# Substitutions in a nanobody designed against FliT

The target is the flagellar protein FliT from Jeotgalibaca: MDERIIRIKEMQKMTANWDGSAAQAQEVISHLKPLVVYLSTMEAVPYSPEEALLLQAIITKQQEMIAVLKVAKAEVATEMRAMNKKEALVKNYLYPRKQPTFVNHHL

The starting nanobody, numbered sequentially along its chain, is: EVQLVESGGGLVQAGDSLRLSCTASGRTFGNYMVAWFRQAPGKEREFVSVIIPVVGTTDYADSVRGRFSISADSAKNTVYLQMNSLKPEDTAVYYCAVDPNLLLLGPDKEDKYTHWGQGTQVTVSS

Here is the predicted structure of the unmutated complex.
């Protein structure tokens, strides 16, 4: 019981100290995982009102961090597609192959 | 070890309401993320709704949002799914499932959940 509240306070501190960045969000979530798993192995006594308040704050921050990570992941995927397109164009320019250029007119 | 029993299924007509119950034994729902899933004949099991009873956070699949409501009664260690304005496409076996990890990653993914009930049949005639 005392150990459970100590772990929940540790988790809340981690999430409260998040700087709002995607990089730190990934780091915070990776450090949260073992604590959440450990918490789930503890005695199944109902959470106290104090524990529930802390858990609510933690869950709210998780939602925010997940949202930031989704945006950042989408931006990286867009940049990777753009880099792959540029790389293909350079290869075709240096080593031309007589391929038709398609602009969605038959795809 | 947690054991889950669903109840409240049955045969109803389109437009009717029905309330499903999921009662836990062995451990309290207050320490779990609790979800409902359903599986229609010949289809994959799909997410319906989730609740985190300790904080009251809920979410729903788009197909049921506004018609279904999930709630918890900690005194009875029971989670409810109130199903209003039922449609024939709601016909399925409904399962409750729990996960002791209160991480929000993938609440709609069936492999997140560690314990499942046996299911209760809901049939909605047109």

All structures and binding outcomes described here are computed predictions, not measurements.

## Val55Ile

When Val55Ile is introduced into the starting nanobody, predicted binding is weakened. Binder Val55, in CDR2, rests against the helical target residues Leu55, Gln56 and Ile59, whereas the isoleucine variant has no reliable modelled placement. The site may lack room for even one more carbon. The starting design remains the parent sequence, the best so far and the basis for the next step.

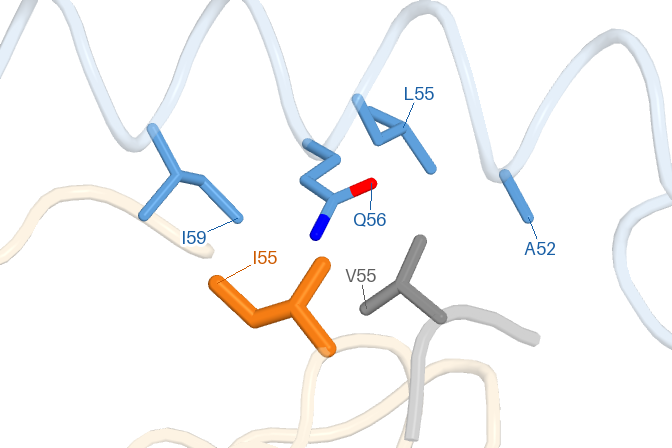
Val55Ile beside target Ala52, Leu55, Gln56 and Ile59, with the old side chain in gray, the new one in orange and target residues in blue. Throughout, dashed lines are the polar contacts of just the one model drawn; the description keeps to bonds found in a majority of the models.

## Phe29Leu + Lys112Arg + Thr114Asp

Introducing Phe29Leu + Lys112Arg + Thr114Asp yields a predicted improvement in binding. Binder position 29 lies in CDR1 and positions 112 and 114 in CDR3, and none touches the target consistently before or after. The nanobody shifts on the target, which suggests an indirect effect, but no single substitution can be credited. All three enter the parent sequence.

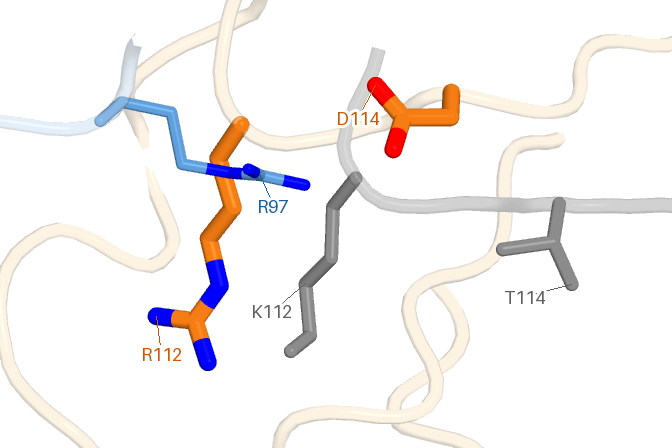
Lys112Arg and Thr114Asp, shown with target Arg97.

## Val55Trp

The Val55Trp variant is expected to bind much less tightly than the parent sequence. Valine's fit against target Leu55, Gln56 and Ile59 gives way to a complex that cannot be modelled with confidence. The indole ring is probably too bulky for this helix face, so valine stays.

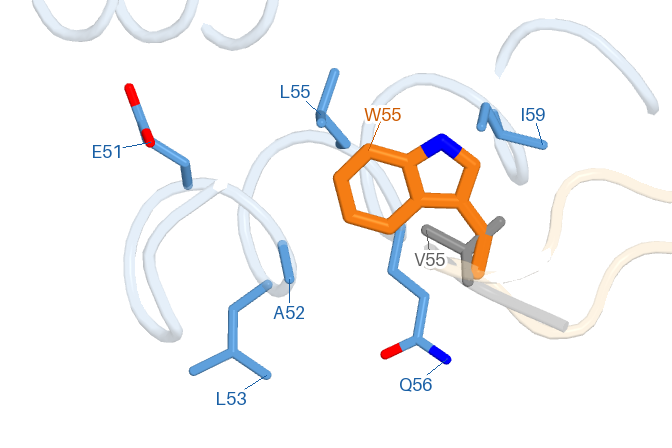
Val55Trp laid onto the earlier design's pose, near target Ala52, Leu55, Gln56 and Ile59.

## Val55Leu

With Val55Leu, predicted binding deteriorates sharply relative to the parent sequence. Leucine is hydrophobic like valine, yet no dependable binding arrangement emerges to replace the contacts with target Leu55, Gln56 and Ile59. Isoleucine, tryptophan and leucine are all larger than valine, suggesting that size limits this position. Valine is again retained.

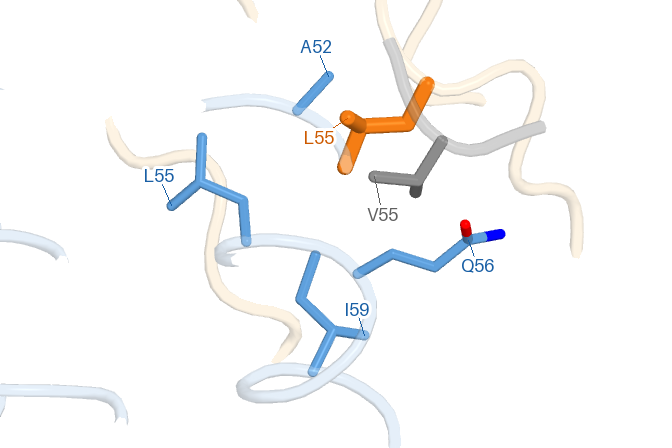
Val55Leu near target Ala52, Leu55, Gln56 and Ile59.

## Pro100Leu

Against the parent sequence, Pro100Leu likely loses on binding by a wide margin. Binder Pro100, in CDR3, lies against Ser40 on a target helix, and with leucine the nanobody's position becomes uncertain. Proline is compact and restricts the backbone, so it may both fit this spot and hold the loop in shape. It is kept.

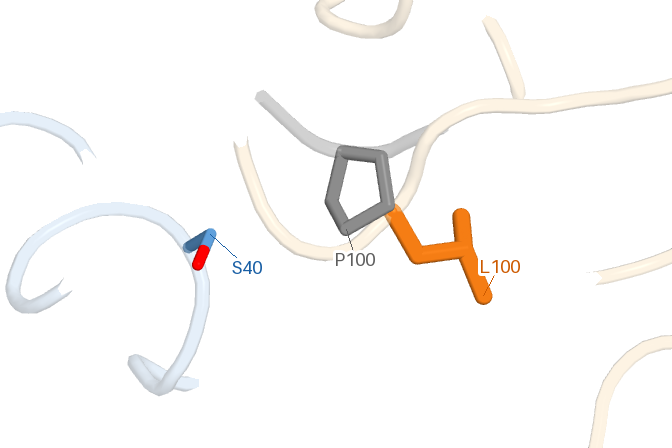
Pro100Leu laid onto the earlier design's pose, beside target Ser40.

## Asp114Thr

When Asp114Thr restores the original CDR3 residue, predicted binding is improved. Neither side chain engages the target steadily. In CDR1, however, binder Arg27 gains contact with target Ala44, and binder Tyr32 settles against target Glu43 and hydrogen-bonds to it, so the effect appears indirect. Threonine is carried forward, and the earlier gain evidently does not require Asp114.

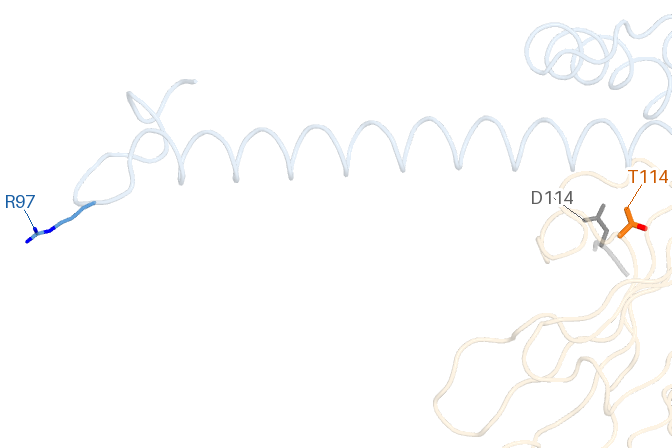
Asp114Thr, shown with target Arg97.

## Asp99Thr

Asp99Thr brings a predicted gain in binding. This CDR3 position has no lasting target contact with either residue, but further along the loop, binder Leu104 now meets target Gln62 and binder Leu105 reaches target Ile29. Removing the negative charge may let CDR3 sit more closely against the helices. Thr99 joins the parent sequence.

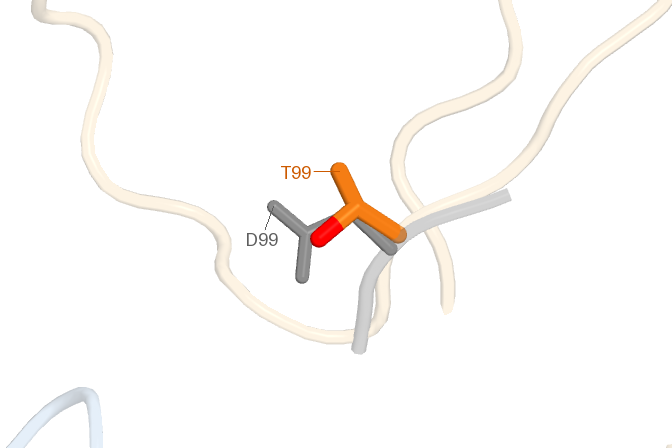
Asp99Thr, with no target residue close enough to be drawn.

## Val54Tyr

The Val54Tyr variant is predicted to bind far less tightly than the parent sequence. In CDR2, tyrosine keeps valine's contacts with target Tyr47 and Ala52 and adds a hydrogen bond to the Tyr47 backbone. However, binder Asn31 loses target Glu43, and binder Val55 loses target Leu55. The ring probably displaces its neighbors at a cost the new bond cannot repay. Val54 remains.

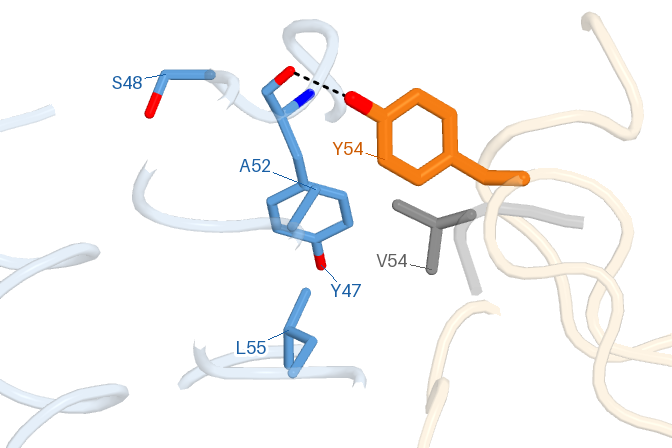
Val54Tyr among target Tyr47, Ser48, Ala52 and Leu55.

## Leu104Glu

With Leu104Glu, modelled binding improves over the parent sequence. In CDR3, leucine touches target Gln62 and Gln63 and forms a backbone hydrogen bond to Gln62, while glutamate makes no persistent contact. Adjacent binder Leu103 takes over the bond to Gln62 and gains target Ile58 and Ile59.

A plausible reading is that the charged side chain favors solvent and lets Leu103 seat more deeply. The substitution is carried forward, although binder Val54 loses target Tyr47 and binder Thr57 loses target Ile59.

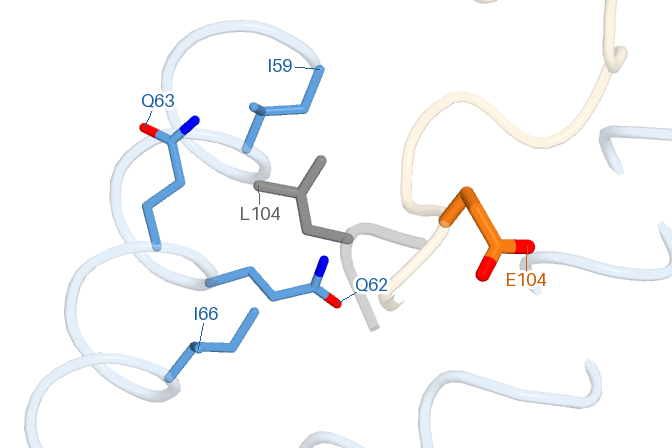
Leu104Glu near target Ile59, Gln62, Gln63 and Ile66.

## Leu103Asp

Compared with the parent sequence, Leu103Asp is likely to lose heavily on binding. Binder Leu103 nestles among target Val36, Ile58, Ile59 and Gln62, with its backbone hydrogen-bonded to Gln62. The aspartate variant finds no well-defined position on the target. Unlike position 104, this site is closely surrounded by nonpolar side chains, where burying a carboxylate is probably costly. Leucine stays.

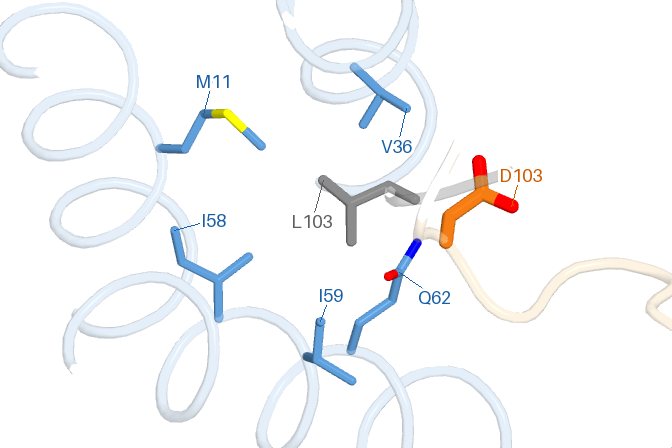
Leu103Asp among target Met11, Val36, Ile58, Ile59 and Gln62.

## Asn31Leu + Pro100Ser + Glu110Asp

When Asn31Leu + Pro100Ser + Glu110Asp is introduced, predicted binding is greatly weakened. In CDR1, Asn31 touches target Glu43 and Tyr47 and hydrogen-bonds to the target's Val45 backbone. Leucine cannot make that side-chain bond and instead lies against Tyr47 and Ala52. In CDR3, Ser100 trades proline's packing on target Ser40 and Glu43 for hydrogen bonds to Glu43 and Tyr47, while position 110 has no steady contact in either form.

The nanobody moves, and binder Val54, Thr99 and Asn101 gain interactions with target Gln56, Glu43 and Val36, respectively. Meanwhile binder Arg27 loses target Ala44, Thr28 loses target Pro46, and Tyr32 loses its bond to Glu43. The loosened CDR1 grip may outweigh the gains, though no one substitution can be blamed. None is kept.

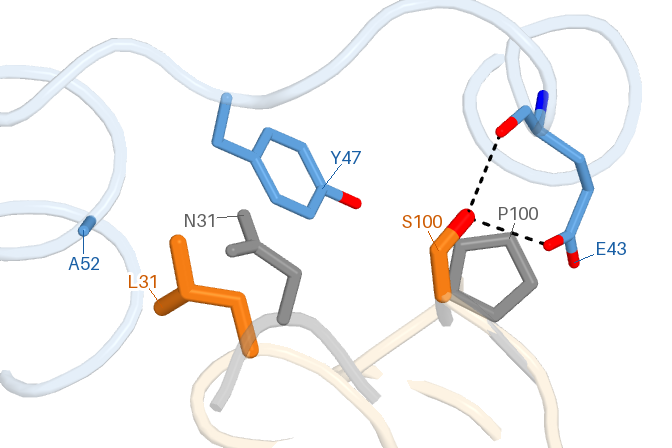
Asn31Leu and Pro100Ser near target Glu43, Tyr47 and Ala52, with the old binder laid onto the new pose.

## Leu102Gln

Introducing Leu102Gln produces a steep decline in predicted binding. Binder Leu102, in CDR3, leans on target Tyr47, whereas glutamine only grazes target Tyr47, Leu55 and Ile59. Binder Val55 also loses target Leu55, and binder Leu105 loses target Gln62. A polar amide seems poorly suited to this largely hydrophobic patch, and the parent sequence is unchanged.

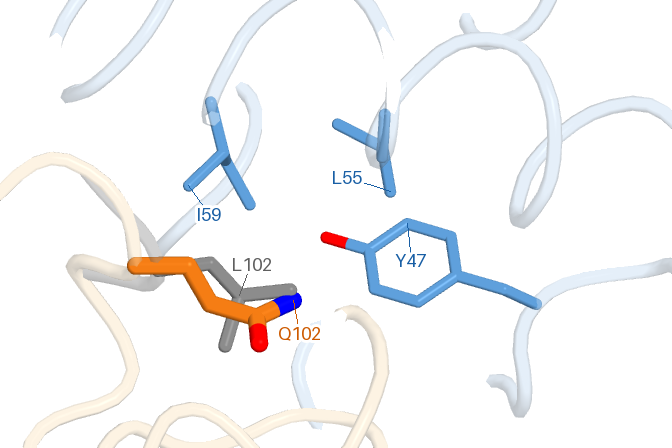
Leu102Gln near target Tyr47, Leu55 and Ile59.

## Leu102Ile

The Leu102Ile variant is expected to bind about as well as the parent sequence. Isoleucine preserves the contact with target Tyr47 and adds target Leu55, and binder Val54 regains Tyr47. These additions bring no clear advantage. Together with the glutamine result, this suggests that hydrophobicity matters more here than branching. Leucine is retained.

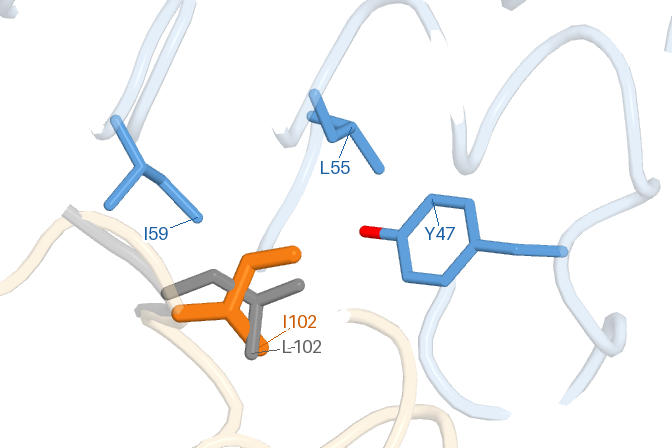
Leu102Ile near target Tyr47, Leu55 and Ile59.

## Arg27Leu

With Arg27Leu, predicted binding deteriorates relative to the parent sequence. Binder Arg27, in CDR1, lies along the target loop at Glu43 and Ala44, but leucine has no stable hold there. Binder Asn31 and Tyr32 also let go of Glu43. New hydrogen bonds from binder Thr28 and Asn31 to the backbones of target Ala44 and Tyr47, and a contact between binder Val54 and Tyr47, do not compensate. A purely nonpolar side chain may be a poor neighbor for the acidic Glu43. Arginine stays.

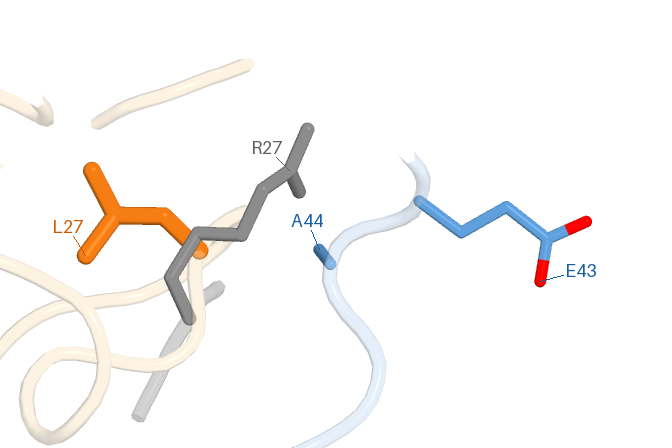
Arg27Leu beside target Glu43 and Ala44.

## Thr99Asp + Pro100Leu + Asn101Ser

Against the parent sequence, Thr99Asp + Pro100Leu + Asn101Ser likely loses badly on binding. In the parent's CDR3, Pro100 meets target Ser40 and Glu43, Asn101 meets target Val36, and Thr99 has no regular partner. The variant yields no trustworthy model of the complex. It reverses a favorable substitution and repeats an unfavorable one, so the effect of Asn101Ser cannot be separated. All three are discarded.

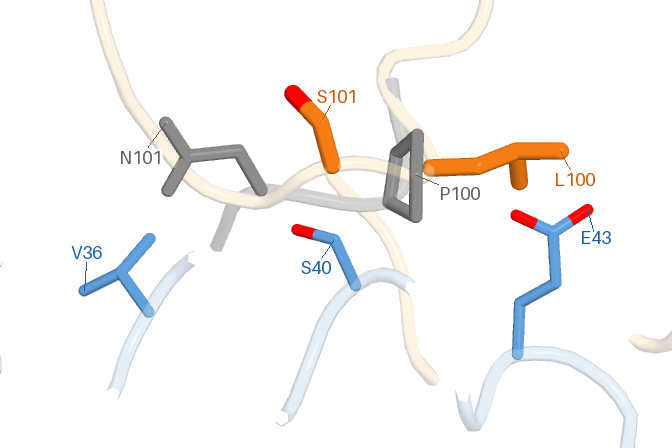
Pro100Leu and Asn101Ser laid onto the earlier design's pose, near target Val36, Ser40 and Glu43.

## Tyr32Met

When Tyr32Met is introduced into the parent sequence, predicted binding is strongly weakened. Binder Tyr32, in CDR1, rests on target Glu43 and hydrogen-bonds to it. Methionine lacks both ring and hydroxyl and keeps neither interaction. Binder Arg27, Thr28 and Leu105 also lose target Ala44, Pro46 and Ile29, respectively, although binder Val54 recovers target Tyr47. Tyrosine appears to anchor CDR1 on the target loop and is kept.

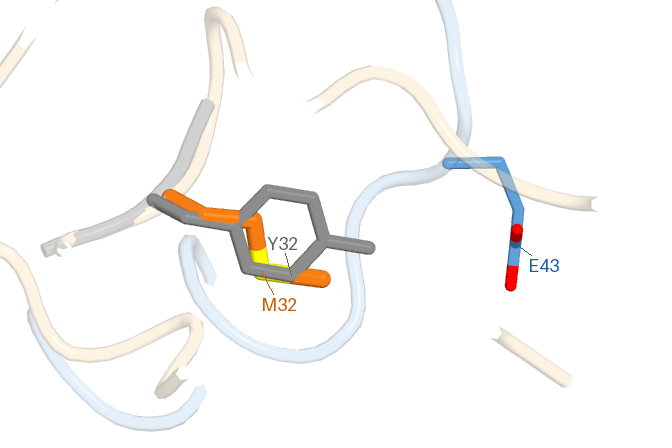
Tyr32Met beside target Glu43.

## Arg27His

Introducing Arg27His gives essentially no shift in predicted binding. Histidine maintains arginine's contacts with target Glu43 and Ala44, which leucine does not. Because histidine is polar but mostly uncharged at neutral pH, a full positive charge may be unnecessary here. With no clear gain, the parent sequence keeps arginine.

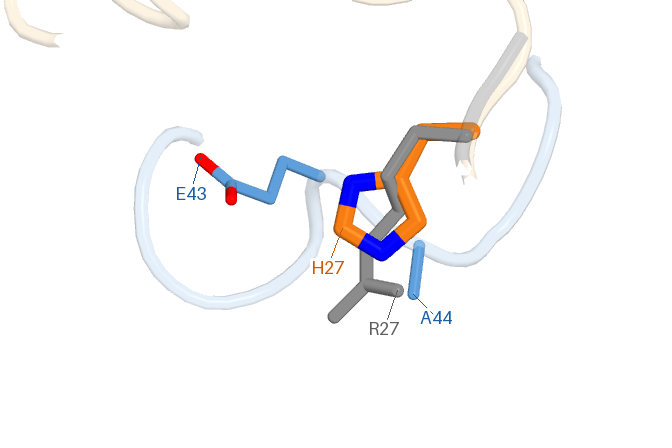
Arg27His beside target Glu43 and Ala44.

## The resulting design

The best design overall carries Phe29Leu + Asp99Thr + Leu104Glu + Lys112Arg. It is predicted to bind far better than the starting nanobody, through a confidently modelled interface. None of these substituted residues touches the target steadily, so their benefit probably comes from how they position the loops.

Its sequence is: EVQLVESGGGLVQAGDSLRLSCTASGRTLGNYMVAWFRQAPGKEREFVSVIIPVVGTTDYADSVRGRFSISADSAKNTVYLQMNSLKPEDTAVYYCAVTPNLLELGPDKEDRYTHWGQGTQVTVSS

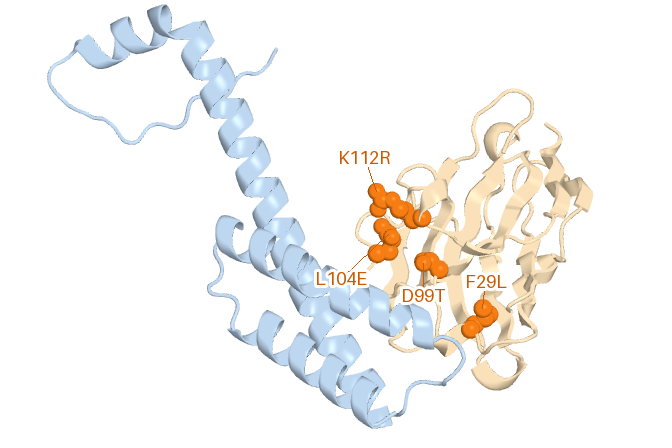
The whole final complex, with the target in pale blue, the binder in pale orange and side chains that differ from the start as orange spheres.

## What the predictions favor against FliT

On the target's helices and the adjoining Tyr47, the predictions favor closely fitted hydrophobic side chains. Binder Leu103 is central, lying among target Val36, Ile58, Ile59 and Gln62, and position 102 accepts leucine or isoleucine against target Tyr47. Compact valines suit binder positions 54 and 55, facing target Ala52 and the Leu55, Gln56 and Ile59 patch, and proline suits position 100 beside target Ser40. Binder Ile52, Asn101 and Leu105 extend this surface but are not tested individually.

Along the target loop from Glu43 to Tyr47, the predictions favor polar partners: tyrosine at binder position 32 to bond with Glu43, and arginine or histidine at 27. Binder Thr28 on target Pro46 and binder Asn31 bonded to the target's Val45 backbone complete that edge, though their separate contributions are unknown. Outside the steady contacts, threonine is preferred to aspartate at binder positions 99 and 114, and glutamate to leucine at 104.

The changes to avoid are larger side chains at binder positions 54 and 55, leucine at 100, polar or charged groups at 102 and 103, and nonpolar replacements at 27 and 32. A new hydrogen bond is unlikely to improve predicted binding if established contacts are lost to make it.